# Side-chain replacements in a minibinder against a MoaD/ThiS family protein

The target was a MoaD/ThiS family protein from Micrococcales.

Target sequence: MAMLIRYFAAASAATGIEEETLELERELTLGQLESLLGERHPGDAGSANRSTAGSGGPSGRIGGRRALSDVLTRCSFLRNGAATTDRSTVLAPTDSIDVLPPFAGG

Its site comprised a sheet surface bearing Arg6, Phe8, Leu78, Asp98 and Leu100, neighboring loops, and a tail running from Pro101 through Phe103 to Gly106.

The starting 72-residue minibinder: SIIIEVDFRGKTYRKEGENAMRTMAKLFFDILRKVEGVSPKDVLEIFNQIEKRYPKLKKKVEFFKKFLKEYQ

Structure prediction before any mutation:
């Protein structure tokens, strides 16, 4: 069964994609989903200062993607188009999830 | 489907979708991507316009306004 995840703004920048499907065999909570997505999208900095590029020779000058787990801490979520804030909310494997980062204007 | 339009700084932004919350999110982030210097006051203005123009969306608009206040 497949869950559709849509990423907006900073979340899309962190993952490098606008959407993906996550294959799931059972229910999980929103909190468990956050952990799963963070593991799928650790970014360069999400590797705890471990570089996977440019460690030999010239340094990897381009900074990595921001870890999705850092972005998610301030995000709101839509479950099938409805606001969902409680991390203990149980999600079905076929739900659609929208990841909405906060407004960070100036 | 639902169509949501707003006017912001002399332009009309429009999104269509099957779900009001997602369509508002698409519209809002589309504006943020295309327009520089969008302040928290501007964001409130956009959502106030949606609430006035689409009164059935009032509770959904309040979700986005609360989200803005918590982050600001």
């Amino acid at each position: 069964m497949a869950m559709l995840i849509r990423y907006f703004a900073a979340a899309s920048a962190a993952t490098g994609i606008e959407e993906e499907t996550l294959e799931l065999e059972r229910e999980l909570t929103l909190g468990q989903l956050e952990s799963l997505l963070g593991e799928r999208h650790p970014g360069d900095a999400g590797s705890a200062n471990r570089s996977t590029a440019g460690s030999g020779g010239p340094s990897g000058r381009i900074g990595g993607r921001r870890a999705l787990s850092d972005v998610l801490t301030r995000c709101s979520f839509l479950r099938n188009g409805a606001a969902t804030t409680d991390r203990s909310t149980v999600l079905a494997p076929t739900d659609s999830i929208d990841v909405l980062p906060p407004f960070a204007g100036g | 489907s639902i169509i949501i339009e707003v006017d912001f700084r002399g332009k009309t932004y429009r999104k269509e979708g099957e779900n009001a919350m997602r369509t508002m999110a698409k519209l809002f982030f589309d504006i943020l991507r295309k327009v520089e210097g969008v302040s928290p006051k501007d964001v409130l203005e956009i959502f106030n316009q949606i609430e006035k123009r689409y009164p059935k969306l009032k509770k959904k608009v309040e979700f986005f306004k609360k989200f803005l206040k918590e982050y600001q």

All structures and binding outcomes here came from computation rather than experiment. Each trial altered the best binder so far, called the template, and was compared with it.

## Trial 1: Phe47Arg

Binder Phe47, in helix 2, had no steady contact with the target. The predicted call on Phe47Arg was no difference. Arginine found no lasting partner either, and the template stayed unchanged.

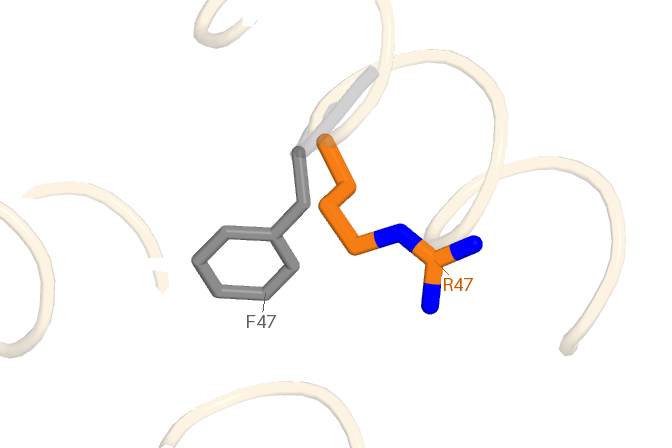
Phe47Arg, with the old side chain gray and the new orange; target residues, blue elsewhere, were too distant to draw. Dashes in these pictures mark polar contacts in a single prediction; the description keeps to bonds found in a majority of the models.

## Trial 2: Arg22Lys

Binder Arg22, in helix 1, formed a salt bridge with target Asp98 while lying against the like-charged target Arg6. Modeling suggested that, upon Arg22Lys, the binder lost much of its affinity. It could not be placed reliably on the target. Lysine kept the charge, so arginine's reach and broad hydrogen-bonding group probably mattered.

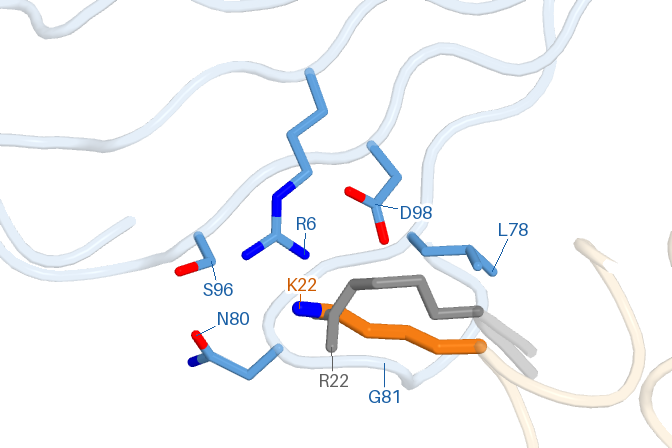
Arg22Lys beside target Arg6, Leu78 and Asp98.

## Trial 3: Val38Ile

Val38, in a binder loop, rested against target Phe103. After Val38Ile, the binder was expected to match the template in affinity. Isoleucine touched the same ring, its extra carbon apparently adding little, and valine stayed.

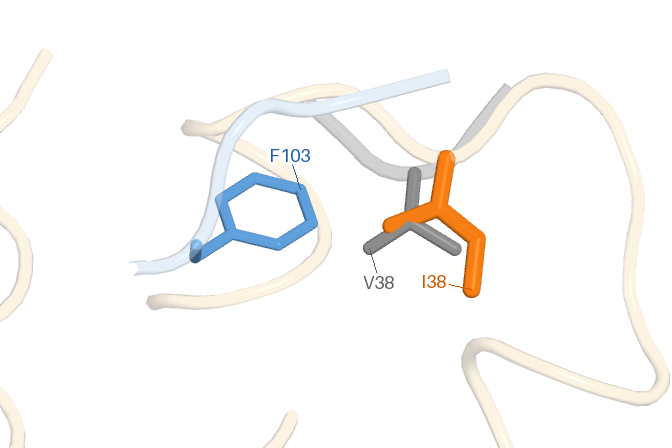
Val38Ile beside target Phe103.

## Trial 4: Asn19Arg

The binder's loop residue Asn19 touched target Gly81. For the Asn19Arg variant, the computed verdict was an impaired binder. No dependable binding arrangement emerged; a long, charged side chain may have fitted poorly against this target loop.

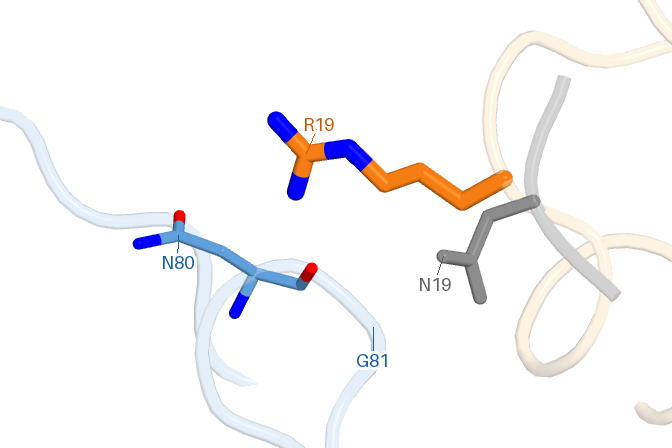
Asn19Arg near target Asn80 and Gly81.

## Trial 5: Met21Gly and Phe29Leu

In binder helix 1, Met21 touched target Leu78 and Gly81, while Phe29 touched target Phe8, Ala9 and Leu100. The predicted effect of Met21Gly with Phe29Leu was much weaker binding. The binder's placement became uncertain. Both replacements removed hydrophobic surface, and glycine can destabilize helices, but neither could be blamed individually.

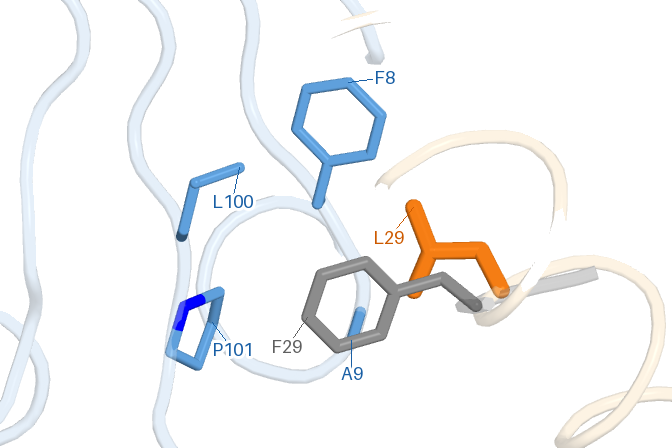
Phe29Leu, overlaid on the template's pose, near target Phe8, Ala9 and Leu100.

## Trial 6: Arg22Lys and Val43Met

Binder Arg22 paired with target Asp98, and Val43, in helix 2, touched target Phe103. The predicted call on Arg22Lys with Val43Met was far worse. No reliable complex emerged. Arg22Lys alone had fared similarly, so the result said little about methionine.

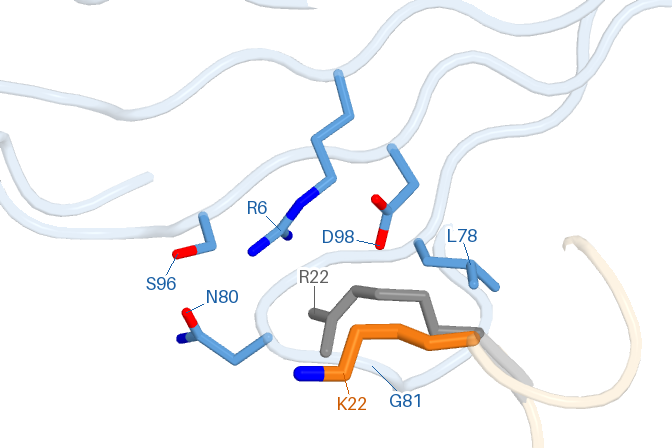
Arg22Lys, overlaid on the template's pose, near target Arg6 and Asp98.

## Trial 7: Arg22Lys and Phe67Leu

Binder Arg22 bridged to target Asp98, while Phe67, in helix 3, lay against target Ser76, Leu100, Pro101 and Pro102. Modeling suggested that, upon Arg22Lys with Phe67Leu, affinity fell sharply. The new contacts were unresolved, and lysine could again have accounted for the loss.

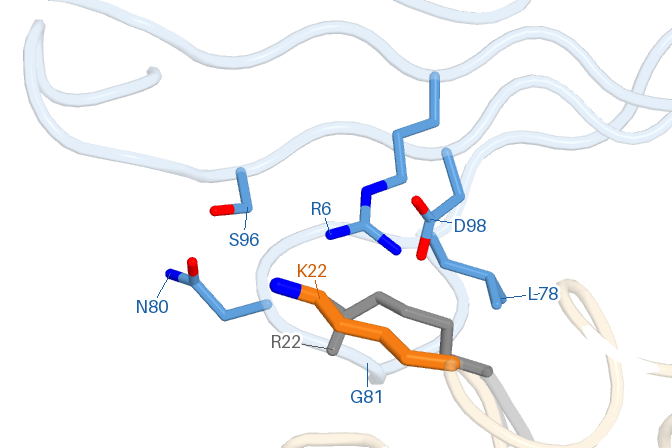
Arg22Lys among target Arg6, Asn80 and Asp98.

## Trial 8: Ala25Ile

Binder Ala25, in helix 1, sat against target Leu100. After Ala25Ile, the binder was expected to lose affinity relative to the template. It had no convincing position on the target, perhaps because the branched side chain needed more room than was available.

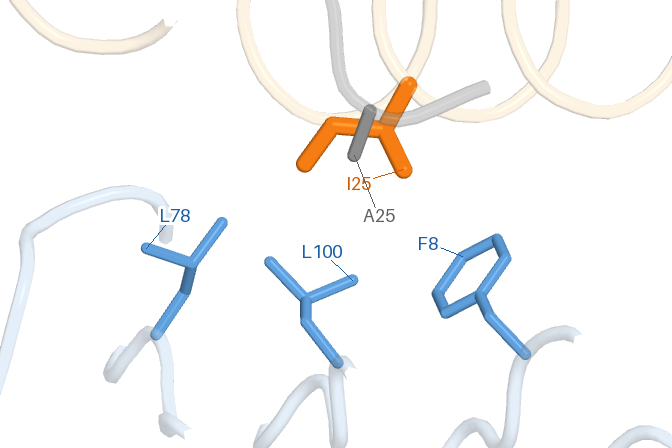
Ala25Ile facing target Phe8, Leu78 and Leu100.

## Trial 9: Ala25Val and Lys26Arg

Binder Ala25 touched target Leu100, and its helix neighbor Lys26 touched target Phe8. For Ala25Val with Lys26Arg, the computed verdict was a severely impaired binder. Its orientation was uncertain. Crowding at position 25 would fit the isoleucine result, although arginine's share remained unknown. The starting design was still the template.

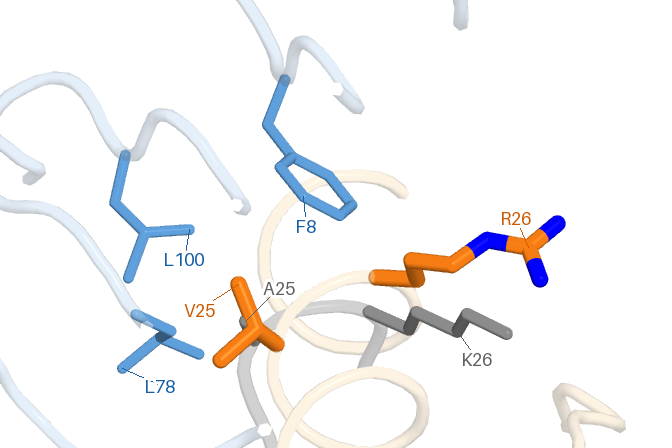
Ala25Val and Lys26Arg near target Phe8, Leu78 and Leu100.

## Trial 10: Lys26Tyr and Phe29Gln

Binder Lys26 and Phe29 both met target Phe8, with Phe29 also reaching target Ala9 and Leu100. The predicted effect of Lys26Tyr with Phe29Gln was much stronger binding, and this variant became the template.

Both new side chains touched target Phe8, and Gln29 hydrogen-bonded to the backbone of target Ala9. Elsewhere, binder Arg33 gained a salt bridge with target Glu18, binder Met21 and Pro40 reached target Ala83 and Ala104 respectively, and binder Leu68 left target Phe103. Aromatic packing and the new polar bonds may both have helped, but neither replacement was tested alone.

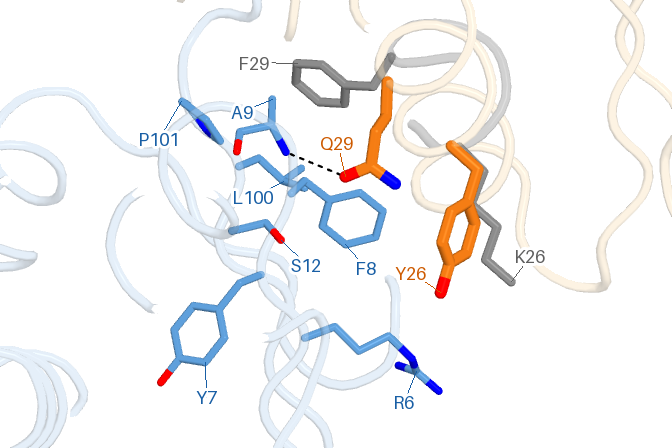
Lys26Tyr and Phe29Gln near target Phe8, Ala9 and Leu100.

## Trial 11: Val43Met

In this template, binder Val43 touched target Ala104. The predicted call on Val43Met was better, and it was carried forward.

Methionine reached target Phe103 as well as Ala104, suggesting that a longer, flexible side chain fitted the tail better. Binder Val38 gained a backbone-to-backbone hydrogen bond with target Gly106, and binder Leu68 and Tyr71 met target Ala104. Binder Met21 and Phe63 lost contact with target Ala83 and Thr85 respectively.

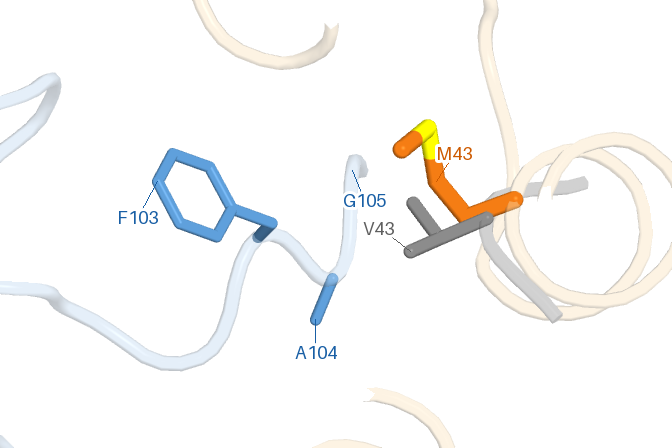
Val43Met beside target Phe103, Ala104 and Gly105.

## Trial 12: Leu68Met

Binder Leu68, in helix 3, touched target Ala104. Modeling suggested that, upon Leu68Met, the binder retained about the same affinity. Methionine kept that contact, though binder Tyr71 lost its own with Ala104. Either hydrophobic residue seemed adequate, and leucine stayed.

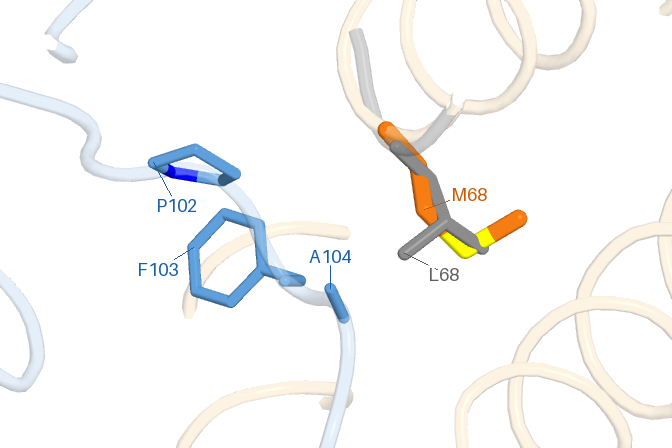
Leu68Met beside target Pro102, Phe103 and Ala104.

## Trial 13: Phe64Val

Binder Phe64, in helix 3, pressed against target Leu100 and Phe103. After Phe64Val, the binder was expected to show a large loss in affinity. Valine made no steady target contact, and binder Ala25, Val38 and Tyr71 lost interactions with the tail. The ring had probably helped hold the tail in place.

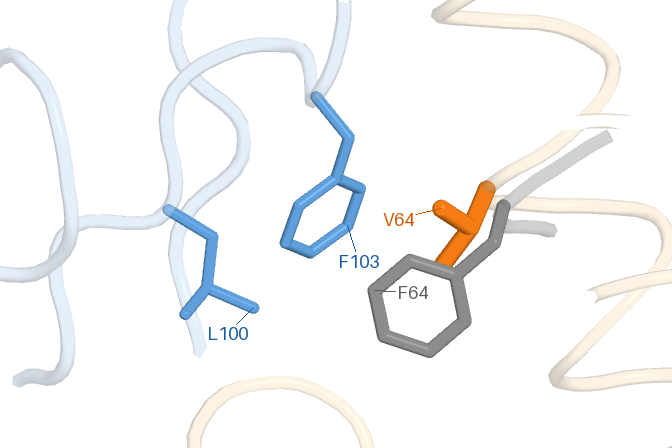
Phe64Val near target Leu100 and Phe103.

## Trial 14: Arg22Met

Binder Arg22 still formed its salt bridge with target Asp98. For Arg22Met, the computed verdict was a greatly impaired binder. Methionine touched target Arg6, Phe8, Leu78 and Asp98, but broader packing and relief from charge repulsion apparently could not replace the salt bridge.

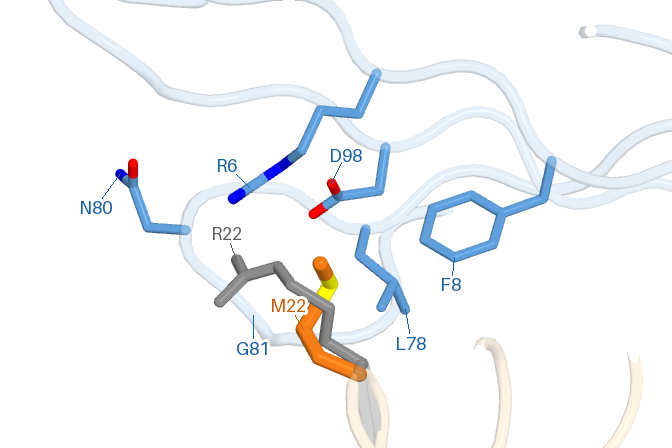
Arg22Met among target Arg6, Phe8, Leu78 and Asp98.

## Trial 15: Arg22Gln

The template's Arg22 lay against target Arg6 and Asp98. The predicted effect of Arg22Gln was weaker binding. Glutamine hydrogen-bonded to Asp98 without pairing charges, which may explain why the loss was milder than with methionine.

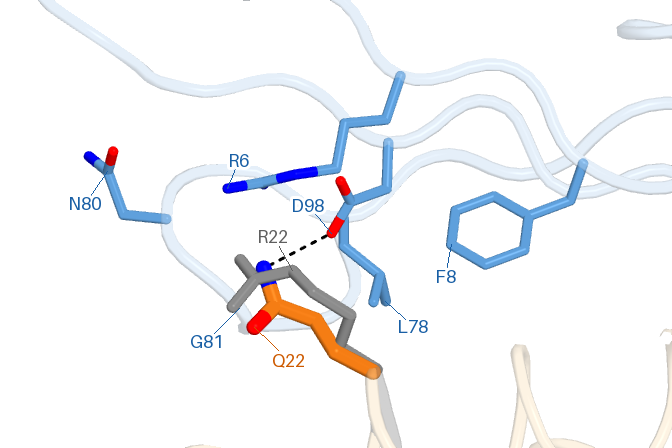
Arg22Gln near target Arg6 and Asp98.

## Trial 16: Gln29Tyr

Binder Gln29 touched target Phe8 and Ala9, hydrogen-bonding to the latter's backbone. The predicted call on Gln29Tyr was far worse.

Tyrosine added packing against target Leu100 and Pro101 and bonded to the Pro101 backbone instead. Despite gains elsewhere, binder Ala25, Arg33 and Val38 lost their links to target Phe103, Glu18 and Gly106 respectively. The bulky ring may have shifted the whole interface.

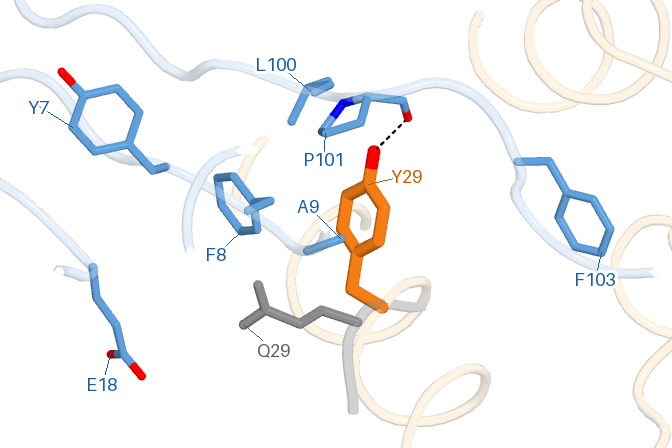
Gln29Tyr among target Phe8, Ala9, Glu18 and Pro101.

## Trial 17: Phe47Arg

Binder Phe47 now just grazed target Phe103. Modeling suggested that, upon Phe47Arg, the binder gained affinity, and the variant became the template.

Arginine hydrogen-bonded to the backbone of target Pro102 and Phe103. The same replacement had been neutral in trial 1, so the intervening changes had probably brought the tail within reach.

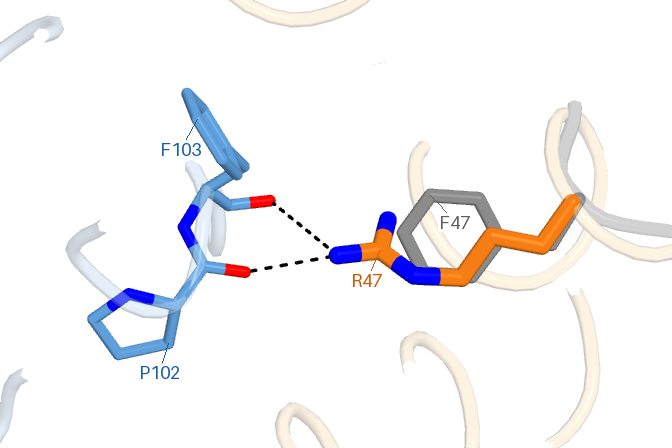
Phe47Arg beside target Pro102 and Phe103.

## Trial 18: Met21Tyr and Arg22Asn

Binder Met21 touched target Leu78, and Arg22 paired with target Asp98. After Met21Tyr with Arg22Asn, affinity was expected to fall far below the template's. No trustworthy arrangement emerged. Losing the salt bridge was a plausible cause, though tyrosine's bulk may have contributed.

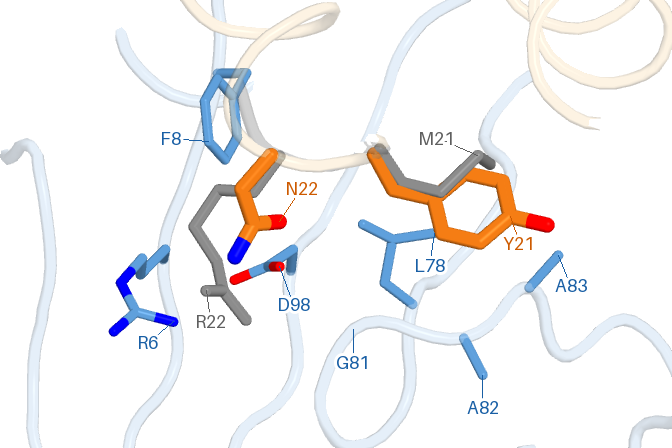
Met21Tyr and Arg22Asn, overlaid on the template's pose, near target Arg6, Leu78 and Asp98.

## The final design

The best design carried Lys26Tyr, Phe29Gln, Val43Met and Phe47Arg. Its interface was modeled with confidence, and its predicted binding ranked far above that of the starting design.

Final sequence: SIIIEVDFRGKTYRKEGENAMRTMAYLFQDILRKVEGVSPKDMLEIRNQIEKRYPKLKKKVEFFKKFLKEYQ

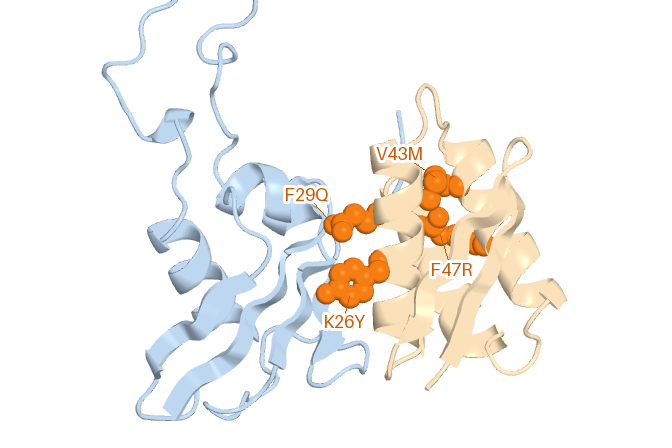
The final complex, with the target pale blue, the binder pale orange and replaced side chains as orange spheres.

## What this target wanted

Against the target's sheet, the predictions favored binder Arg22 paired with target Asp98, and a small alanine at position 25. They also favored Tyr26 and Gln29 together against target Phe8, with glutamine bonding to the target's Ala9 backbone. Along the target's tail, they favored a large ring at binder position 64, a long hydrophobic side chain at 43 and, with those other residues in place, arginine at 47 to bond to the backbone.

Conservative replacements at binder positions 38 and 68 made little difference. The predictions argued against lysine, methionine or glutamine at 22, arginine at 19, added bulk at 25, tyrosine at 29 and a small side chain at 64. At positions 22 and 29, well-placed polar bonds appeared to count for more than extra packing.